# Editing an antibody Fv against a bacterial transcriptional regulator

Target, a bacterial transcriptional regulator (possibly one domain of it): MALTSDFKKTIRDRAQNDKSFRQALLIEAVSELLADNLDVAKSLLRDYINATIAFEPLAKKIHKNSKSLQRMFSKSGNPTAESLFSVISVLQEAEGIKLTVSVAH

Starting Fv: VH: EVQLVESGGGLVQPGGSLRLSCEASEIPLRLQVMNWVRQAPGKGLEWVSIIWPGGKTNYADSVKGRFTISRDNSKNTMYLQMNSLRAEDTAVYYCARLRFVTWRLFWGQGTLVTVSS VL: QSVLTQPPSVSAAPGQKVTISCSGSSSNIGSFVVSWYQQLPGTAPKLLIYDNNKRPSGIPDRFSGSKSGTSATLGITGLQTGDEADYYCGTAGDGFRKTVFGGGTKLTVL

The predicted pose of the binder on its target:
């Protein structure tokens, strides 16, 4: 069964219409990557991209094929580190934020 | 370790005001989804308010119009301004950081607010 | 009051197993993931289970969580006297705009 349709719809609707939520969503996606939760991170990034810049313009910005990029972020996809960080760099710029790291023990 | 430390609790009369603070170590609060949650003596947990990284806020109906959540990023501190206090606001107040997609709350130790004549 | 329903108390002997239920609706547990919190007497709540069934680092595997439909369950095996605490379920409400909690369950280890 798909993850709840209400969960996915809620993410999409809020990302389209709420800048504070979009910032939190992007922060959450990167946090999941750092926690080695690639499947969650891909899902969040895909939802963010579809709600904002869309895959075709994004692929153009990072000099990649659009279908290839979409497949990398699909449920079965396995994006390279290069692709992930290129995408994250563009999304930070589009959202007008600069993510930083700090160490917590 | 990441720590959230609340302060500013105390005894106040009905109708009075109080400002609670929550200071975070090791994490920048500007990037966090932060909450206030309270617990009346002998009772359960009650959500009070939330603030998002972009500054958007929401409140429980029981406190809307009387309480204001805010954040000072330069001091890495979140606040809860509580006005028009009532006896039913007596509780331990916790600040809590939320990872909202997987729904993880990380709690401070709390500060006691007593509203009594 | 509490949006999610939990039994007020449960008890069992050391070494035994208990489950604690958390009943909600399609607008909370049915749509969103569930977390569980342990509150030892006189202390703040502590994250025990998140994302329905995941344990944070440091939580032993005798604690488990599950979700089915609009209900969630916390399981505790190998009960110890140190497990006496209040246990709360929590999840998203209003499209992530708030948290909703269960009323709490007092666990007694006899």
């Amino acid at each position: 069964m798909a993850l709840t349709s209400d969960f996915k719809k809620t993410i999409r609707d809020r990302a389209q219409n709420d800048k504070s939520f979009r910032q939190a969503l992007l922060i959450e996606a990167v946090s999941e990557l750092l926690a080695d939760n690639l499947d969650v991170a891909k899902s969040l990034l895909r939802d963010y991209i579809n709600a904002t810049i869309a895959f075709e313009p994004l692929a153009k910005k990072i000099h990649k094929n659009s279908k290839s990029l979409q497949r990398m972020f699909s449920k079965s996809g396995n994006p390279t580190a290069e692709s992930l960080f290129s995408v994250i760099s563009v999304l930070q710029e589009a959202e007008g934020i600069k993510l930083t790291v700090s160490v917590a023990h | 370790e990441v720590q959230l430390v609340e302060s500013g609790g105390g005894l106040v009369q009905p109708g009075g005001s109080l400002r609670l603070s929550c200071e975070a170590s090791e994490i920048p609060l500007r990037l966090q989804v932060m909450n206030w949650v309270r617990q009346a003596p002998g009772k359960g947990l009650e959500w009070v308010s939330i603030i998002w990284p972009g500054g958007k806020t929401n409140y429980a109906d029981s406190v809307k119009g009387r309480f204001t959540i805010s954040r000072d990023n330069s001091k890495n501190t979140m606040y809860l301004q509580m006005n028009s206090l009532r006896a039913e606001d007596t509780a331990v107040y916790y600040c809590a950081r939320l990872r909202f997609v997987t729904w993880r709350l990380f709690w401070g130790q709390g500060t006691l607010v007593t509203v009594s004549s | 009051q509490s949006v999610l329903t939990q039994p007020p108390s449960v008890s069992a002997a050391p070494g035994q197993k208990v489950t604690i239920s958390c009943s909600g609706s399609s607008s909370n547990i049915g749509s969103f993931v569930v977390s569980w919190y342990q509150q030892l007497p006189g202390t703040a709540p502590k994250l025990l289970i998140y994302d329905n069934n995941k344990r944070p680092s440091g939580i032993p595997d005798r604690f488990s969580g599950s979700k089915s439909g609009t209900s969630a369950t916390l399981g505790i095996t190998g009960l110890q006297t140190g497990d006496e605490a209040d246990y709360y379920c929590g999840t998203a409400g209003d499209g992530f705009r708030k948290t909703v909690f269960g009323g709490g369950t007092k666990l007694t280890v006899l």

The site is mostly helical. Nonpolar Phe7, Ile11, Phe21, Ala24, Leu25 and Ile27 lie among charged Arg14, Glu28 and Glu32, with Ser20 and loops near both termini also in reach. Binder residues carry H: (heavy) or L: (light), target residues have no prefix, and numbering is sequential along each chain.

All structures and outcomes here are computed, so real binding may differ. Each variant is built on and compared with the baseline, the best design so far.

## 1. H:F100K

In this binder, H:F100K is predicted to reduce binding sharply. H:Phe100, in CDR-H3, rests against Phe21, Ala24, Leu25 and Glu28, whereas the lysine variant cannot be placed reliably. Burying a charge in this largely nonpolar patch is probably costly, even beside a glutamate.

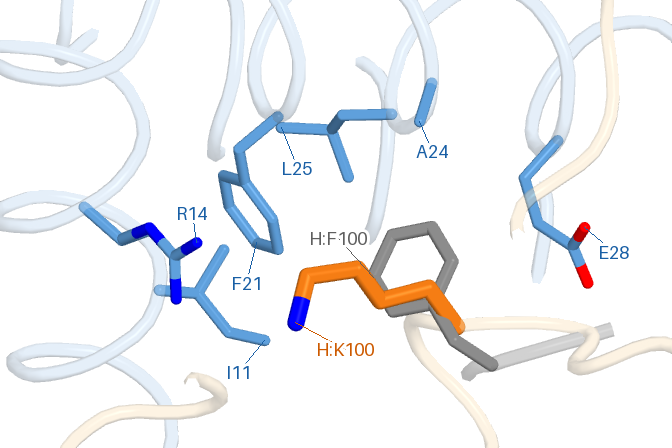
H:F100K near Phe21, Ala24, Leu25 and Glu28, with the old side chain gray, the new one orange and target residues blue. The close-ups each come from a single predicted structure, whose polar contacts are dashed; the text counts only contacts that most of the models share.

## 2. H:K56N

In the H:K56N variant, the binder's predicted hold on the target is essentially unchanged. This CDR-H2 position trades a salt bridge with Asp18 for hydrogen bonds to Asp18 and Ser20, keeping its backbone bond to Ser20. A neutral polar group seems to serve equally well. The baseline stays.

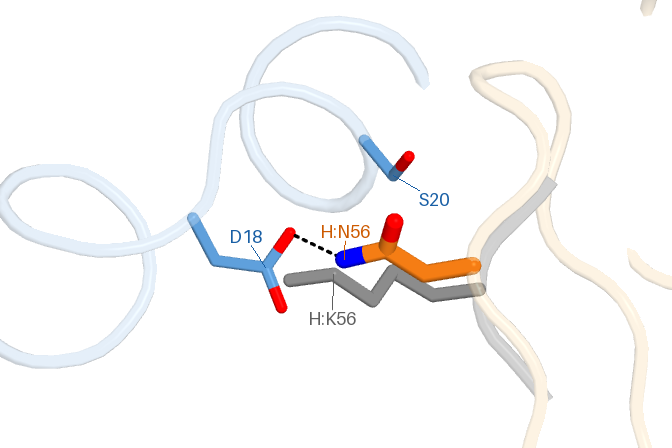
H:K56N beside Asp18 and Ser20.

## 3. H:R30H, H:P53S, H:F100M, L:G95Q

Against the target, H:R30H, H:P53S, H:F100M and L:G95Q make for a far worse predicted binder. H:Met100 still meets the nonpolar patch, and L:Gln95 keeps the backbone bond to Arg14. However, H:Ser53 only grazes Ala24 and Ile27, H:His30 makes no lasting contact, and H:Gly54 loses its bond to Ser20. Looser CDR-H2 packing may contribute, but no edit is isolated.

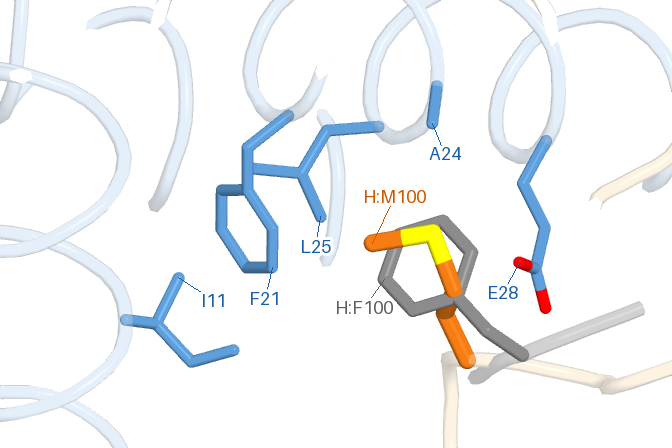
H:F100M among Ile11, Phe21, Ala24, Leu25 and Glu28.

## 4. H:P28I, H:L31K, H:G54F, L:S31E

Together, H:P28I, H:L31K, H:G54F and L:S31E are predicted to reduce binding. H:Ile28 meets Ser102, H:Lys31 leaves Ile27 to hydrogen-bond with Thr100, and H:Phe54 lies against Gln23 and Ile97. L:Glu31 bonds to Thr10 but sits against the like-charged Asp6. That pairing could hurt, as could the loss of backbone bonds to Ser20 from H:54 and H:56.

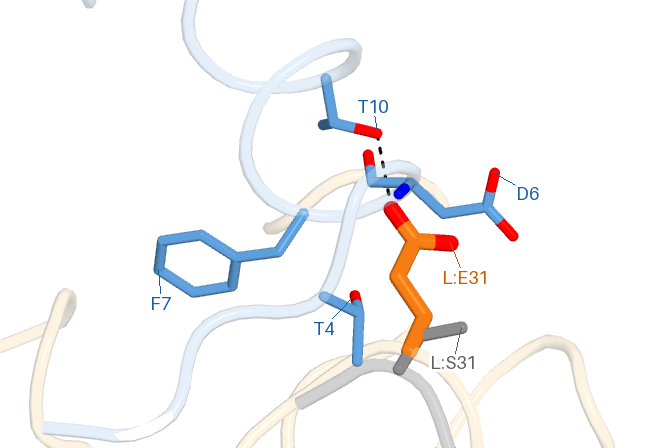
L:S31E near Thr4, Asp6, Phe7 and Thr10.

## 5. H:K56S, H:F100K, L:G30H, L:S31I

With H:K56S, H:F100K, L:G30H and L:S31I, the binder's modelled hold is much weaker. No trustworthy pose remains to show the fate of the contacts with Asp18, Phe21 or Asp6. H:F100K does comparable damage alone, so little can be concluded about the other edits.

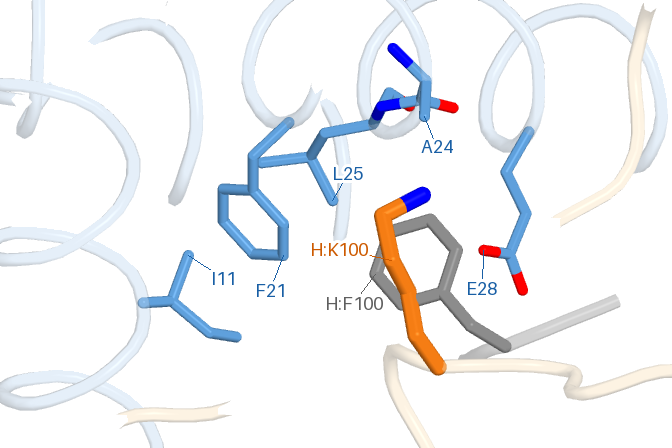
H:F100K with Ile11, Phe21, Ala24, Leu25 and Glu28.

## 6. H:R99I

Against the target, H:R99I makes for an about equally good predicted binder. The CDR-H3 arginine's salt bridges to Glu28 and Glu32 disappear, and isoleucine only brushes Glu28. The backbones of H:Phe100 and H:Val101 now bond to Glu28, which may compensate. The baseline keeps arginine.

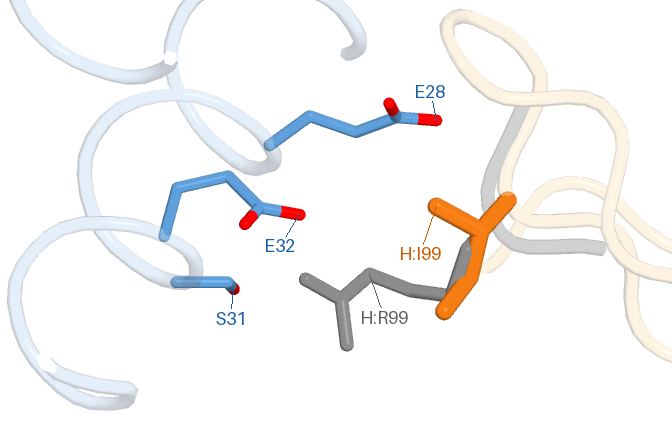
H:R99I beside Glu28, Ser31 and Glu32.

## 7. H:P53N

In this binder, H:P53N is expected to reduce binding. The CDR-H2 proline covers Ala24 and Ile27, while asparagine reaches only Ala24. Proline's nonpolar ring probably suits this helix face better, and its rigidity may steady the loop.

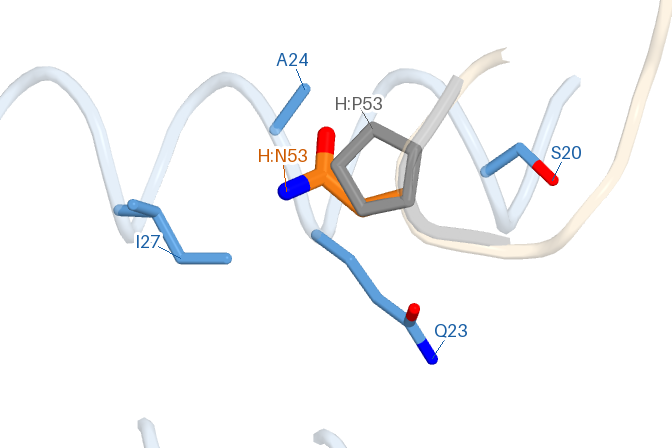
H:P53N near Ser20, Gln23, Ala24 and Ile27.

## 8. L:S31I

In the L:S31I variant, the binder's predicted hold is stronger. This CDR-L1 position gives up hydrogen bonds to Thr4 and Asp6 and instead leans on Asp6, while H:Val101 gains contact with Phe7. Exposed hydrogen bonds compete with water, so closer packing may be worth more here. This becomes the baseline.

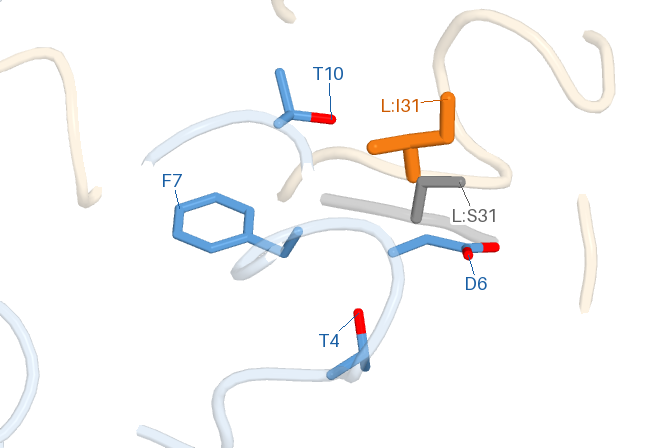
L:S31I near Thr4, Asp6, Phe7 and Thr10.

## 9. H:P28N, H:R99T, H:F100I, H:V101I

Against the target, H:P28N, H:R99T, H:F100I and H:V101I make for a much worse predicted binder. H:Asn28 stays peripheral and H:Ile101 adds contact with Met1, but H:Thr99 forms no salt bridges and H:Ile100 falls short of Phe21 and Leu25. Since H:R99I is tolerated, the underfilled patch at H:100 is the likelier cause, though it is not isolated.

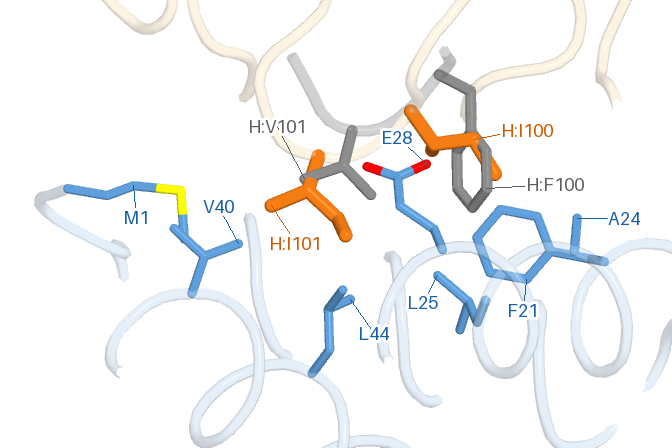
H:V101I and H:F100I with Met1, Phe21, Leu25, Glu28 and Leu44.

## 10. L:F32S

In this binder, L:F32S is predicted to reduce binding greatly. The CDR-L1 ring lies against Phe7 and Thr10, whereas serine scarcely reaches Phe7. The small polar side chain probably leaves this nonpolar surface uncovered.

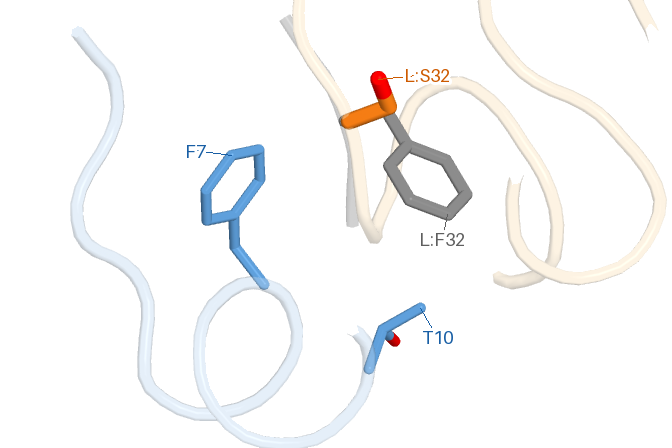
L:F32S facing Phe7 and Thr10.

## 11. H:F100W

In the H:F100W variant, the binder's computed hold is about the same. Tryptophan keeps phenylalanine's contacts, extends to Ile11 and hydrogen-bonds to the Ala24 backbone. The patch accepts a larger aromatic ring, but the extra contacts bring no clear gain. The baseline retains phenylalanine.

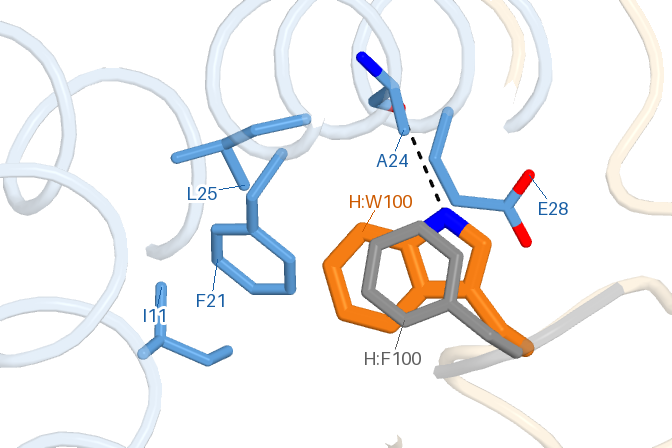
H:F100W among Ile11, Phe21, Ala24, Leu25 and Glu28.

## 12. H:F100R

Against the target, H:F100R makes for a far worse predicted binder. The ring on Phe21, Ala24 and Leu25 is gone, and the complex has no dependable arrangement. As with lysine, a long charged side chain seems unable to replace an aromatic one.

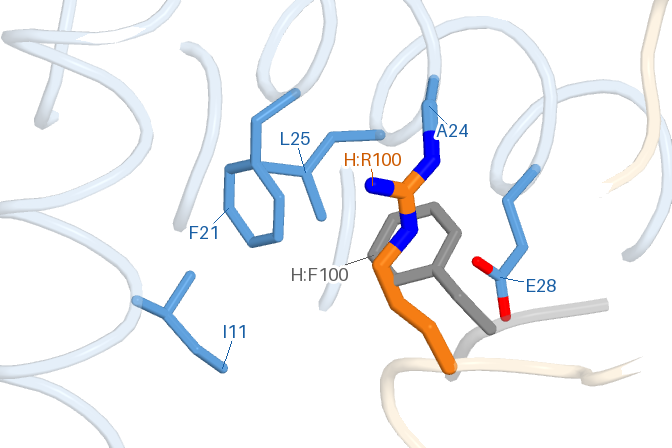
H:F100R near Ile11, Phe21, Ala24, Leu25 and Glu28.

## 13. H:L31Q

In this binder, H:L31Q is predicted to boost binding. Glutamine preserves this CDR-H1 position's packing on Ile27 and adds hydrogen bonds to the backbone and side chain of Thr100. Doing both jobs may be the advantage, since lysine in variant 4 reaches Thr100 but abandons Ile27. The edit joins L:S31I in the baseline.

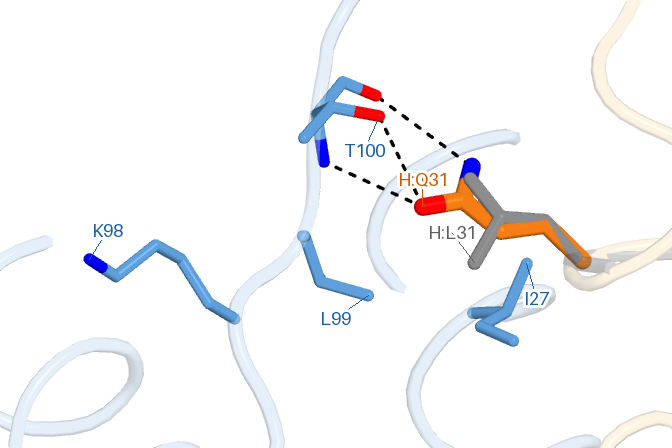
H:L31Q with Ile27, Lys98, Leu99 and Thr100.

## 14. H:P28D, H:R104S, L:V33I, L:G95Y

With H:P28D, H:R104S, L:V33I and L:G95Y, the binder's expected hold is far weaker. In the baseline, H:Arg104 pairs with Glu32, the L:Gly95 backbone bonds to Arg14, and the other two positions are marginal. Tyrosine might crowd CDR-L3, but the variant's pose is too uncertain to identify a cause.

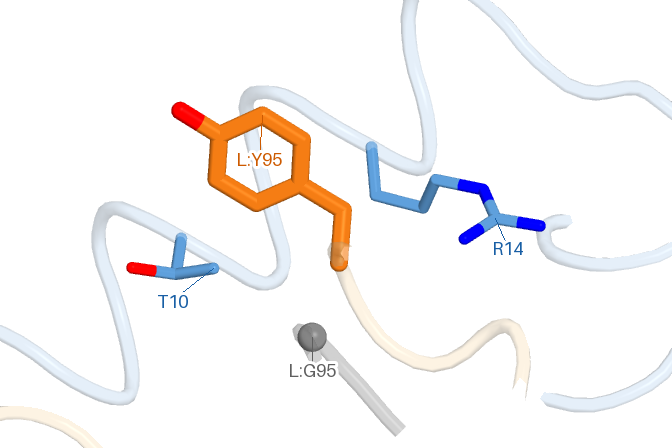
L:G95Y near Thr10 and Arg14.

## 15. H:E26L, H:F100R, H:V101Y, L:K54F

Against the target, H:E26L, H:F100R, H:V101Y and L:K54F make for a much worse predicted binder, with no credible pose. The edits replace a hydrogen-bond partner of His105 at H:26, a valine lying against Phe7 and Leu44, and a lysine skimming Met1. H:F100R could account for the result by itself.

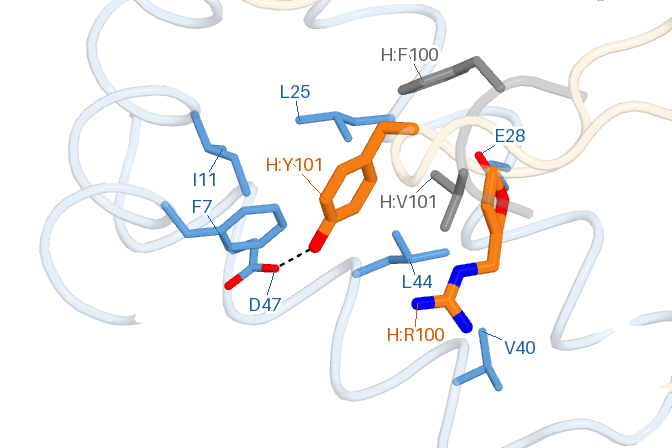
H:V101Y and H:F100R with Phe7, Ile11, Leu25, Glu28 and Leu44.

## 16. H:V33I, H:W52Y, H:F100D, H:R104Q

Combined, H:V33I, H:W52Y, H:F100D and H:R104Q are predicted to reduce binding severely, and the pose is unresolved. Both H:Trp52 and H:Phe100, which cover Phe21 and Ala24, are replaced, as is the arginine pairing with Glu32. Aspartate is a plausible culprit because it would bring negative charge to a nonpolar patch beside Glu28.

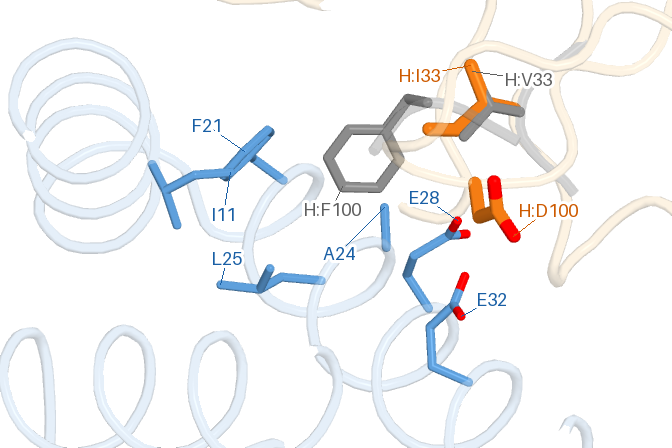
H:F100D and H:V33I, laid onto the earlier design's pose, near Phe21, Ala24, Leu25 and Glu28.

## 17. H:G54D

In the H:G54D variant, the binder's predicted hold is weaker. Aspartate hydrogen-bonds to Ser20 and touches Gln23, but the backbone bonds to Ser20 from H:54 and H:56 vanish, as they do in variant 4. Glycine probably lets this turn approach the target in a way that bulkier residues disturb.

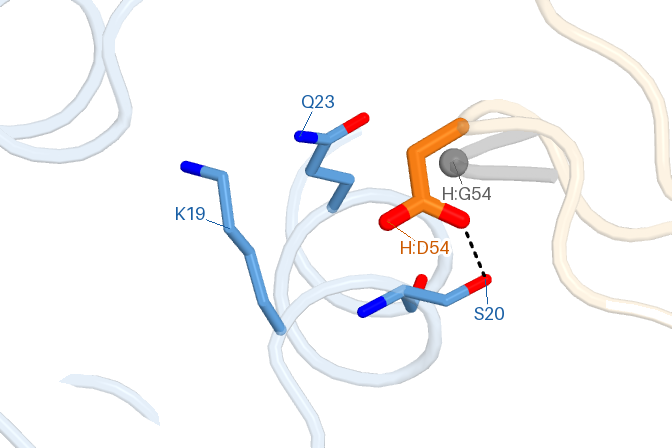
H:G54D beside Lys19, Ser20 and Gln23.

## 18. H:F100W, H:T102F, H:W103F, H:R104K

Against the target, H:F100W, H:T102F, H:W103F and H:R104K make for a better predicted binder. H:Trp100 again reaches Ile11, and H:Phe102 settles against Ala2 and Val40, where threonine only grazed Met1 and Glu32. H:103 stays off the target, and H:Lys104 drops the Glu32 salt bridge. Given variant 11, the new packing at H:102 is a plausible contributor, but the gain belongs to the set. All four edits are kept.

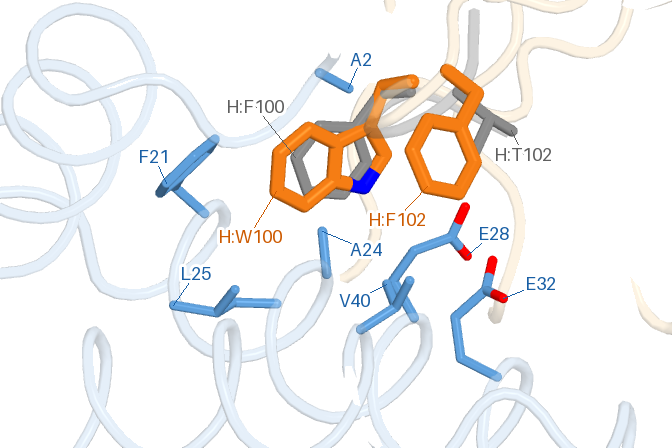
H:F100W and H:T102F with Ala2, Phe21, Leu25, Glu28 and Val40.

## What the target wants

Variant 18 is the best design, with a confidently modelled interface and far better predicted binding than the start. It carries L:S31I, H:L31Q, H:F100W, H:T102F, H:W103F and H:R104K.

Final Fv: VH: EVQLVESGGGLVQPGGSLRLSCEASEIPLRQQVMNWVRQAPGKGLEWVSIIWPGGKTNYADSVKGRFTISRDNSKNTMYLQMNSLRAEDTAVYYCARLRWVFFKLFWGQGTLVTVSS VL: QSVLTQPPSVSAAPGQKVTISCSGSSSNIGIFVVSWYQQLPGTAPKLLIYDNNKRPSGIPDRFSGSKSGTSATLGITGLQTGDEADYYCGTAGDGFRKTVFGGGTKLTVL

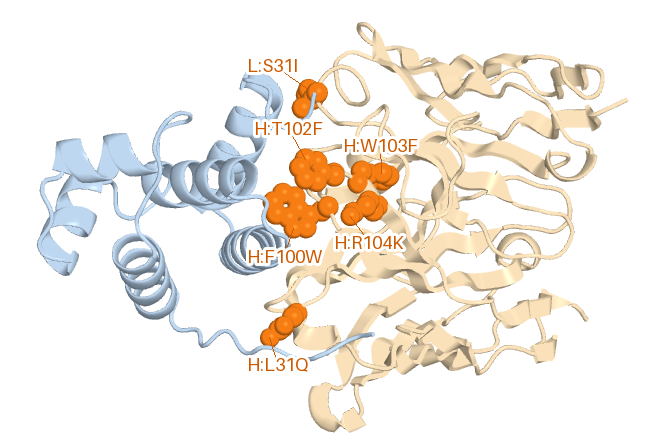
The whole final complex, with the target pale blue, the binder pale orange and side chains that differ from the start as orange spheres.

The predictions favor aromatic cover for the target's nonpolar helix faces: phenylalanine or tryptophan at H:100 over Phe21, Ala24 and Leu25, and phenylalanine at L:32 against Phe7. H:Trp52, H:Val101, H:Phe102 and L:Phe96 extend this cover, although none is tested alone.

Around that core, they favor H:Pro53 on Ala24 and Ile27, H:Gly54 beside Ser20, and H:Gln31 linking Ile27 with Thr100. Isoleucine is preferred to serine at L:31, though it has no clear target contact in the final model.

The salt bridges from H:56, H:99 and H:104 each appear dispensable. The changes to avoid are a charge at H:100, a small polar residue at L:32, and polar or bulky replacements in the H:53–54 turn, even when they offer new hydrogen bonds.